# Designing a minibinder for a DUF6998 domain-containing protein

The target is a bacterial DUF6998 domain-containing protein. Its site runs from helices bearing hydrophobic and acidic side chains, across exposed loop backbone, to an arginine-rich patch.

Target sequence: MDILAEVKALAVEYHELTGKPLGATGEIGEFEAAEKMGLTLEGARSVGYDATRREGPYRKIQIKSRWKRGGRKWGRVSKIDISKEFDSVMLVLMRGDYEVHEIWEAERHAVVDRLKEPGSKSRNERGQMGVSQFKSIAQKVWPTN

The binder has 79 residues, forming three helices and an acidic tail.

Starting sequence: DEELRRVIRELRRLLRNGKPDDPETRRRLRKFKKKLRFLLALYIYRKYGSGGSDEEAAETAERLAANNADDDDDDDDDQ

The two are predicted to dock like this:
């Protein structure tokens, strides 16, 4: 069995038996983004981004991940620190079995503008937005048509 | 890869056979989870990384854990 598939199965079983996440959603999401979008994951030396795209204008990519566990909503994208150096944010959405549902990508400027819109402590002070809010400023990049 | 598979098997065994309320079982679960996350990060960066030593992968694993700690949190408060 593929080792990533074994990790996904373990994560599902862990949650079913304990009610808690295994804690590997981010790692699984980075694996999936790199595999599906052809990214290079960066080592300890990178600051503010998780991956690089080989070509094109959006080369420094922050990867965020959400797992729809136990029939729950997608929730909020974890804190995006706009003080850091990145060109885009890529959101990996995974179903209850950790299979990728969709991958979305938003340009830096769109993320910054949305987080700075007044009226929300979550956005303005904590750097968080809902998955539906993120999609409204992003493009679906996987699956491709 | 063999060590990662071994840790997966040990965690699965502990989950299925352990007593979830037992403090020793919970301690062992936390220990294996930490080891699993480190080994998974190492596996991932060996496959898709720009290259590097096991030492570089370990540093990356710690940064990944810090950056992604709340990816597994329930941030949808139903209050």

All structures and outcomes here are computed predictions, untested by experiment. Each design is made from the current lead, initially the starting sequence, and compared with it. Its mutations carry forward only if it scores above that lead.

## Asp71 to Glu

What does a longer acid in helix 3 do?

Predicted affinity rises, making this the current lead. Glu71 keeps the hydrogen bond to target Ser78 but gives up aspartate's contacts with Thr25, Ser65 and Arg66. The contacts do not explain the gain.

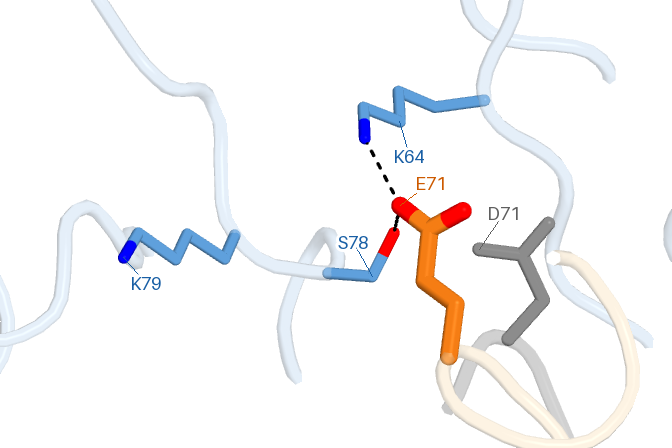
Asp71 to Glu, with the old side chain (gray) overlaid on the new (orange) and target Lys64, Ser78 and Lys79 in blue. These views use one predicted model apiece and draw its polar contacts as dashes; some don't hold up in repeat predictions, and the text doesn't count them.

## Arg5 to His, Leu15 to Trp, Ala41 to Arg, Tyr48 to His

How do these mutations in helices 1 and 2 fare?

Predicted affinity is far lower. His5 trades a salt bridge to target Glu6 for a hydrogen bond, while Arg41 pairs with target Glu27 and His48 bonds to Glu35. Trp15 spreads onto target Leu10 and Glu13, but binder Leu11 and Lys33 lose contacts, possibly through crowding.

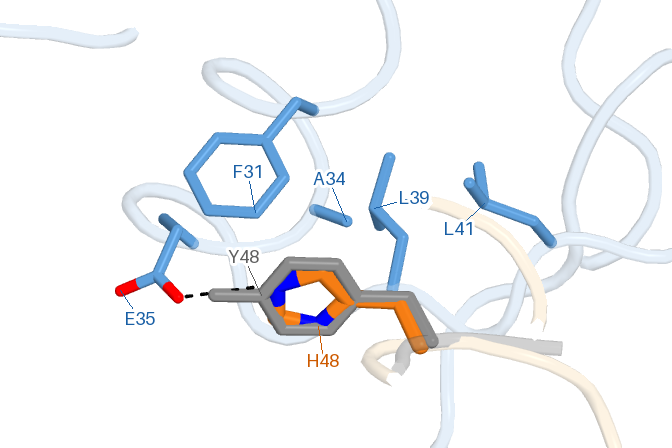
Tyr48 to His, beside target Phe31, Glu35 and Leu41.

## Ile8 to Met, Leu29 to Gln, Lys47 to Leu, Asp73 to Met

What follows from these uncharged replacements?

Predicted affinity hardly moves. In helix 1, flexible Met8 reaches beyond target Leu10 to Ile3, Glu6 and Val7, though binder Leu11 loses Leu10. Leu47 rests on target Phe31 as lysine did, Met73's backbone bonds to target Arg66, and Gln29 makes no lasting contact.

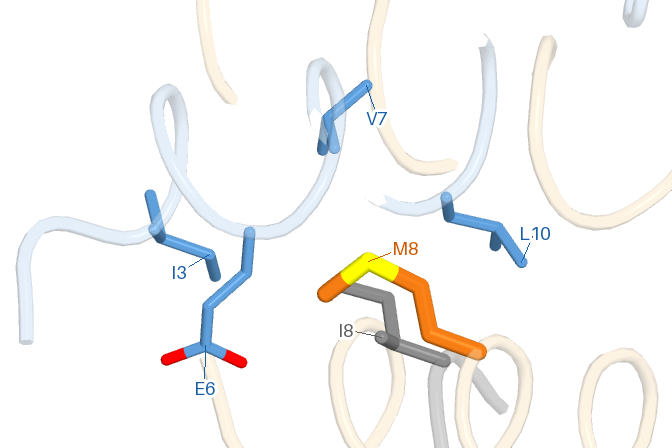
Ile8 to Met, with target Ile3, Glu6, Val7 and Leu10.

## Ile8 to Ala, Leu11 to Met, Leu29 to Gln, Asp73 to Lys

What if position 8 shrinks instead, in this combination?

The design scores below the current lead. Ala8 only grazes target Leu10, where isoleucine packed. Met11 preserves leucine's contacts with target Leu10 and Tyr14, and positions 29 and 73 behave as in the previous design. Lost hydrophobic bulk is a plausible cause, though not isolated.

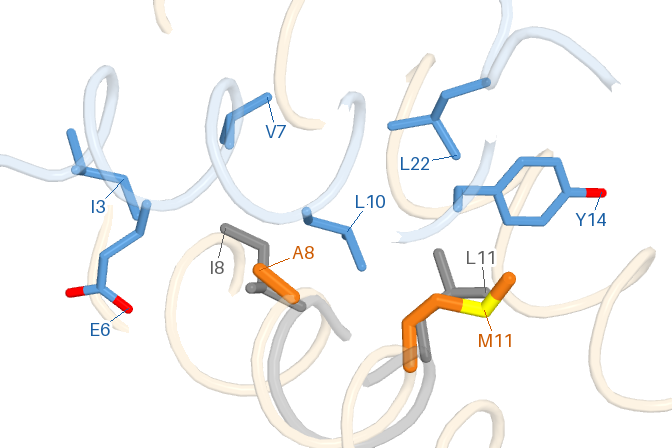
Leu11 to Met and Ile8 to Ala, near target Leu10 and Tyr14.

## Lys19 to Asp, Tyr43 to His, Lys47 to Arg, Tyr48 to Phe

Does reworking helix 2 and the preceding loop matter?

Predicted affinity is higher, and this becomes the current lead. Arg47 stays on target Phe31 and adds a salt bridge to Glu35. Phe48 retains tyrosine's packing against target Phe31, Ala34, Glu35 and Leu41, so the hydroxyl seems dispensable. His43 still meets target Ile3, and Asp19 lies outside the interface. The new charge pair may help, but the gain belongs to the set.

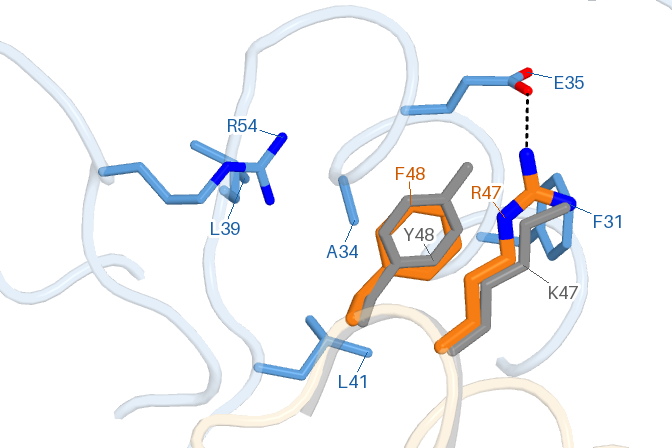
Tyr48 to Phe and Lys47 to Arg, with target Phe31, Glu35 and Leu41.

## Leu64 to Val, Asn67 to Arg

How does helix 3 take a smaller hydrophobe and a positive charge?

The prediction is about level. Val64, like leucine, only brushes target Glu27 and Glu30. Arg67 forms salt bridges to target Glu30 and Asp50 where asparagine had no partner, but the cost of shedding water may cancel their benefit.

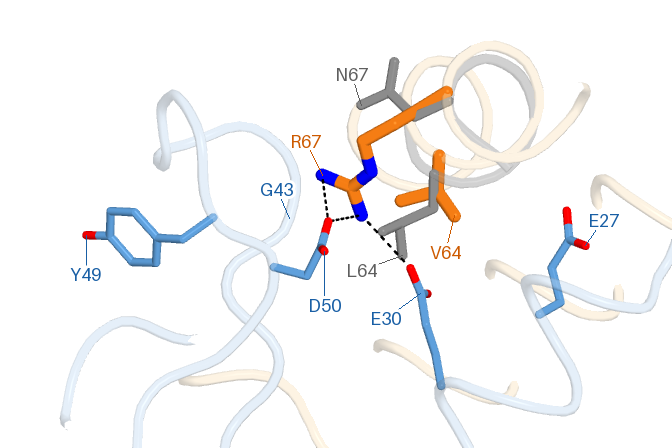
Asn67 to Arg and Leu64 to Val, near target Glu27, Glu30 and Asp50.

## Arg12 to Gln, Leu40 to Lys, Phe48 to His, Asn68 to His

What do polar replacements across all three helices bring?

Predicted affinity falls sharply, and the binder cannot be placed reliably, so the new contacts are unknown. In the current lead, Arg12 pairs with target Glu13, Asn68 bonds to target Glu30, and Leu40 and Phe48 cover target Val7 and Phe31 respectively. Polar groups may suit those greasy surfaces poorly.

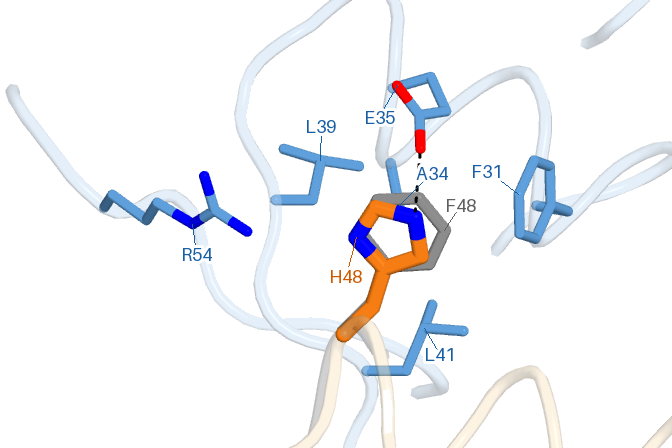
Phe48 to His, with target Phe31, Ala34 and Leu41.

## Tyr45 to His, Phe48 to Tyr, Glu71 to Asp, Asp75 to Glu

Are these rings and acids interchangeable?

Together the swaps are expected to reduce affinity. His45 in helix 2 loses target Gly43, Asp71 leaves target Thr25 and Gly26, and Glu75 drops the salt bridge to target Arg76. Tyr48 packs like phenylalanine, but neighbouring Arg47 loses target Glu35. Any of these losses could contribute.

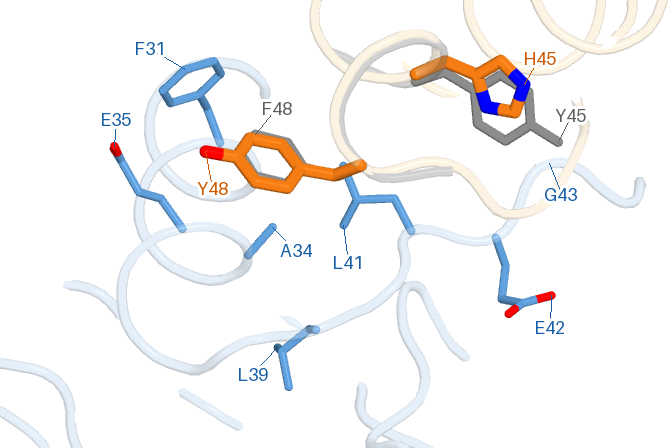
Phe48 to Tyr and Tyr45 to His, beside target Phe31, Glu35 and Gly43.

## Gly49 to Ala

What does a methyl group do in the loop after helix 2?

Predicted affinity is essentially unchanged. Both residues merely skim target Thr40 and Leu41, so the methyl apparently finds little to cover.

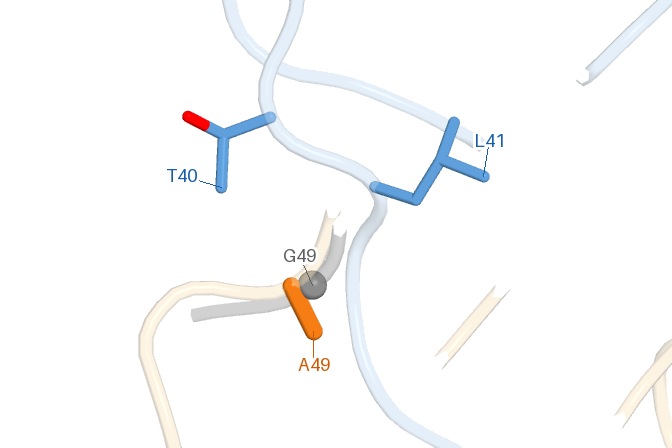
Gly49 to Ala, near target Thr40 and Leu41.

## Lys31 to Ala, Asp75 to Glu

What comes of trimming a helix 2 lysine and lengthening a tail acid?

The design roughly ties with the current lead. Binder position 31 stays clear of the target either way. Glu75 again loses the salt bridge to target Arg76, suggesting that this pair matters little.

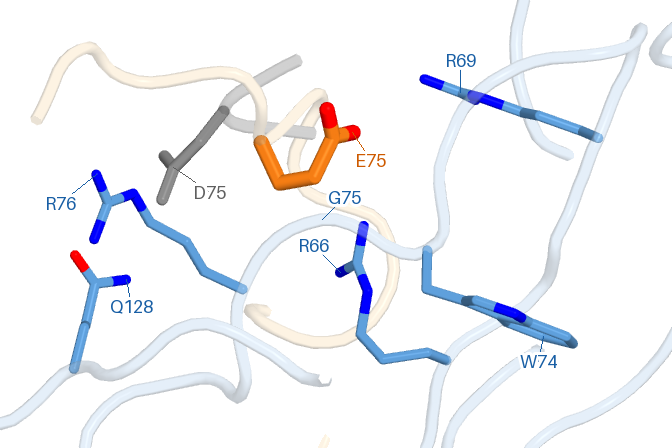
Asp75 to Glu, with target Arg66, Gly75 and Arg76.

## Arg5 to Val, Thr60 to Tyr

How do a valine in helix 1 and a ring in helix 3 fare?

They come out ahead in the prediction and join the current lead. Tyr60 exchanges threonine's contacts at target Gly43 and Ala44 for packing on Leu41 and a hydrogen bond to Glu30, a natural fit for a hydroxyl-tipped ring. Val5 rests on target Met1, and binder Arg12 takes over the salt bridge to target Glu6. Either mutation could be responsible.

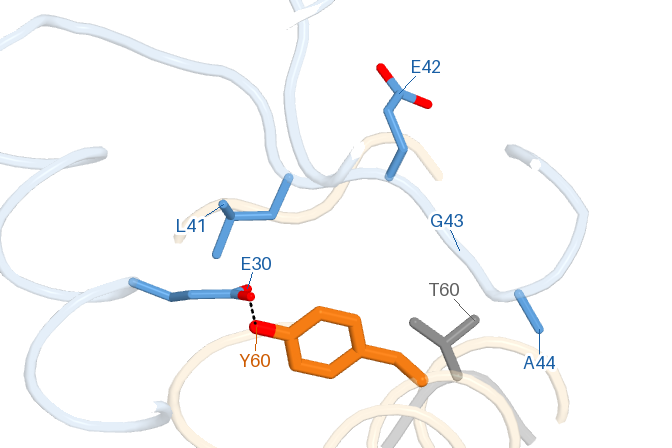
Thr60 to Tyr, beside target Glu30, Leu41 and Gly43.

## Tyr60 to Phe, Glu71 to Thr

Does helix 3 need that hydroxyl and that acid?

Predicted affinity holds about steady. Phe60 loses the bond to target Glu30 but keeps Leu41 and adds Gly43. Thr71 retains only target Thr25. New hydrogen bonds from binder Asn68 to the target backbone may compensate.

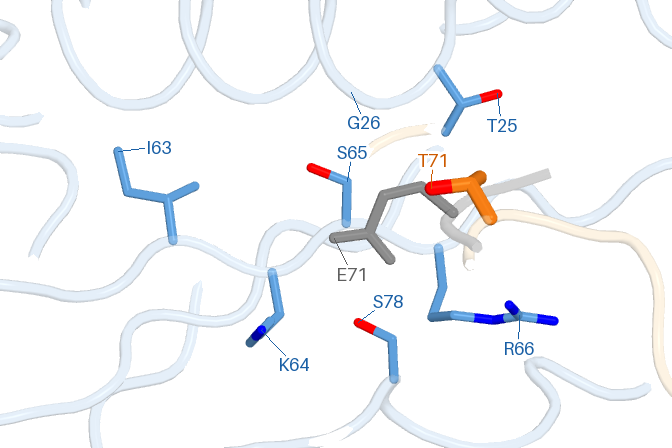
Glu71 to Thr, with target Thr25, Ser65 and Ser78.

## Lys33 to Arg, Tyr60 to Thr, Asp72 to Phe, Asp76 to Glu

What happens when threonine returns alongside these mutations?

Predicted affinity falls. Thr60 gives up target Glu30 and Leu41 for its former contacts. Phe72, ending helix 3, keeps target Pro21 but loses aspartate's hydrogen bonds to Thr25 and Arg69. Glu76 lets go of target Arg72, while Arg33 gains bonds to the target backbone. No single cause is isolated.

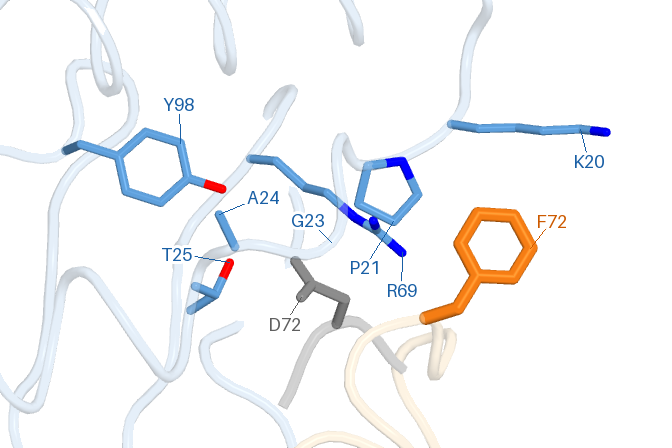
Asp72 to Phe, near target Pro21, Thr25 and Arg69.

## Ile8 to Arg, Leu40 to Asn, Arg63 to Tyr, Asp70 to Ala

What does redistributing charge and polarity along the helices do?

The design comes out far behind in the prediction. Arg8 pairs with target Glu6, displacing binder Arg12, and Asn40 keeps target Val7 but loses Glu27. Tyr63 turns a salt bridge with target Asp50 into a hydrogen bond, and position 70 stays peripheral. Both designs with a polar residue at 40 drop steeply, hinting that it should stay hydrophobic.

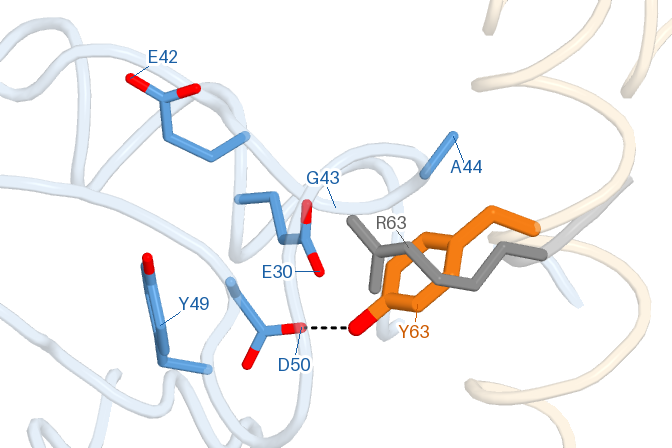
Arg63 to Tyr, with target Gly43, Ala44 and Asp50.

## Lys33 to Arg, Asp72 to His

How does arginine in helix 2 fare with histidine at 72?

Predicted affinity stays much the same. Arg33 keeps lysine's packing on target Tyr14 and Leu22 and bonds to the latter's backbone. His72 loses aspartate's hydrogen bonds, so their loss alone probably does not explain the drop seen with Phe72.

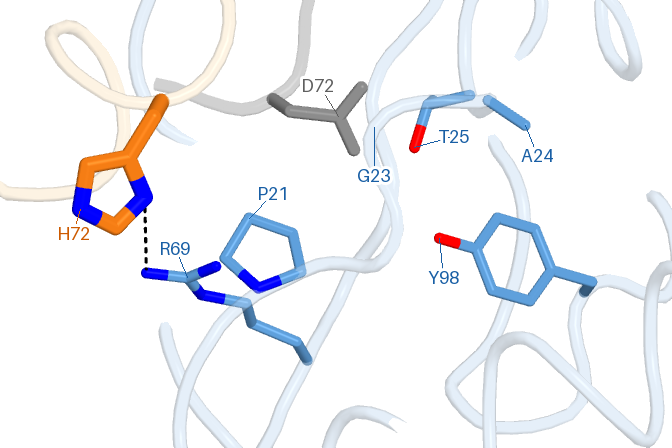
Asp72 to His, beside target Pro21, Thr25 and Arg69.

## Asp75 to Glu

What does this tail mutation do alone?

It scores about level with the current lead. Aspartate's contacts with target Arg66 and Arg76 vanish, as do several made by its neighbours. Such charge pairs may be too exposed and mobile to add much.

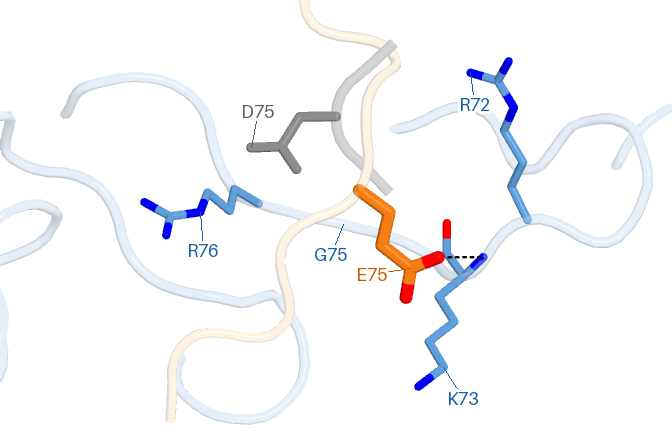
Asp75 to Glu, near target Arg72 and Arg76.

## Asp74 to His

Can a ring stand in for a tail acid?

Little changes in predicted affinity. Salt bridges to target Arg69 and Arg72 give way to packing on Lys20, Pro21 and Arg69 and a hydrogen bond to Arg69, apparently an even trade.

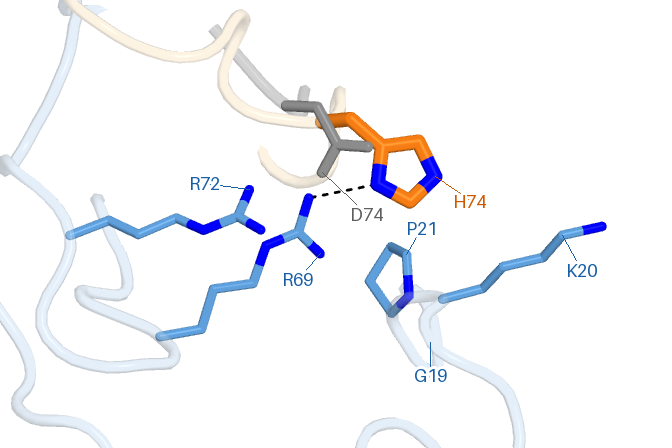
Asp74 to His, with target Lys20, Pro21, Arg69 and Arg72.

## Asp74 to Gln, Asp76 to Thr

What if two tail acids become neutral?

The prediction is again a near tie. Both positions lose their salt bridges to the target's arginine patch, and binder Glu71 loses contacts too. The tail seems to have charge to spare.

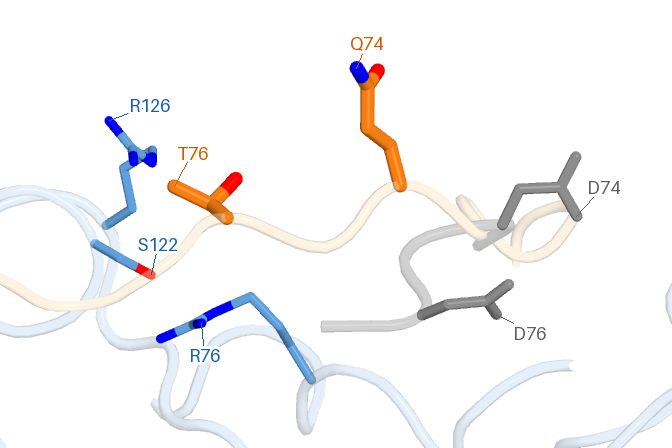
Asp76 to Thr and Asp74 to Gln, old binder overlaid on the new pose, with target Arg76, Ser122 and Arg126.

## Val5 to Phe, Gln79 to Leu

What does more hydrophobic bulk near each end bring?

Predicted affinity barely shifts. Phe5 extends from target Met1 onto Ile3 and Glu6, but binder Ile8 loses Glu6, so packing may simply be redistributed. Leu79 finds no lasting partner where glutamine hardly had one.

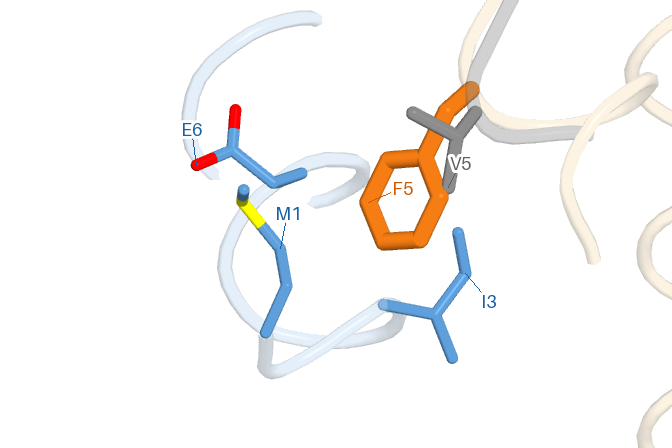
Val5 to Phe, beside target Met1, Ile3 and Glu6.

## What this target wants from a binder

The best design combines Arg5 to Val, Lys19 to Asp, Tyr43 to His, Lys47 to Arg, Tyr48 to Phe, Thr60 to Tyr and Asp71 to Glu. Its predicted affinity is far higher than the starting design's, and its interface is modelled with confidence.

Final sequence: DEELVRVIRELRRLLRNGDPDDPETRRRLRKFKKKLRFLLALHIYRRFGSGGSDEEAAEYAERLAANNADEDDDDDDDQ

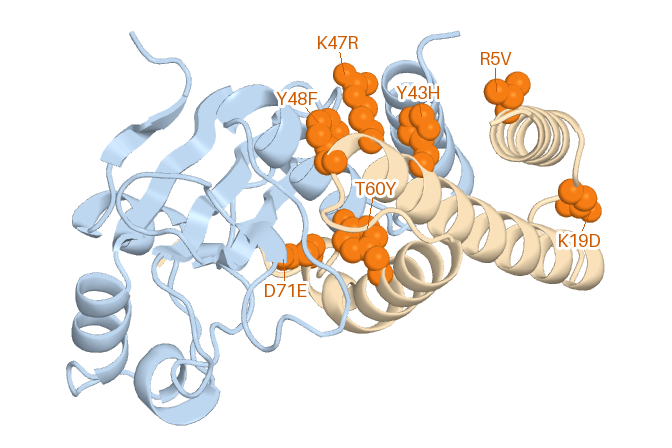
The final complex, with the target pale blue, the binder pale orange and the mutated side chains as orange spheres.

The predictions favor hydrophobic side chains against the target's helices: binder Ile8, Leu11 and Leu15 along the stretch from Glu6 to Leu17, Leu40 on target Val7, and Ile44 and Phe48 on target Phe31. Around these, binder arginines 12, 37, 47 and 63 pair with target acids. In helix 3, they favor an aromatic ring at 60 against target Leu41, and glutamate over aspartate at 71, the only gain traced to a single mutation.

The acidic tail faces the target's arginines but tolerates substitution, and extra contacts alone do not assure higher predicted affinity. The predictions argue against polar residues at binder position 40, histidine at 48, and alanine or arginine at 8, although each was tried only alongside other mutations.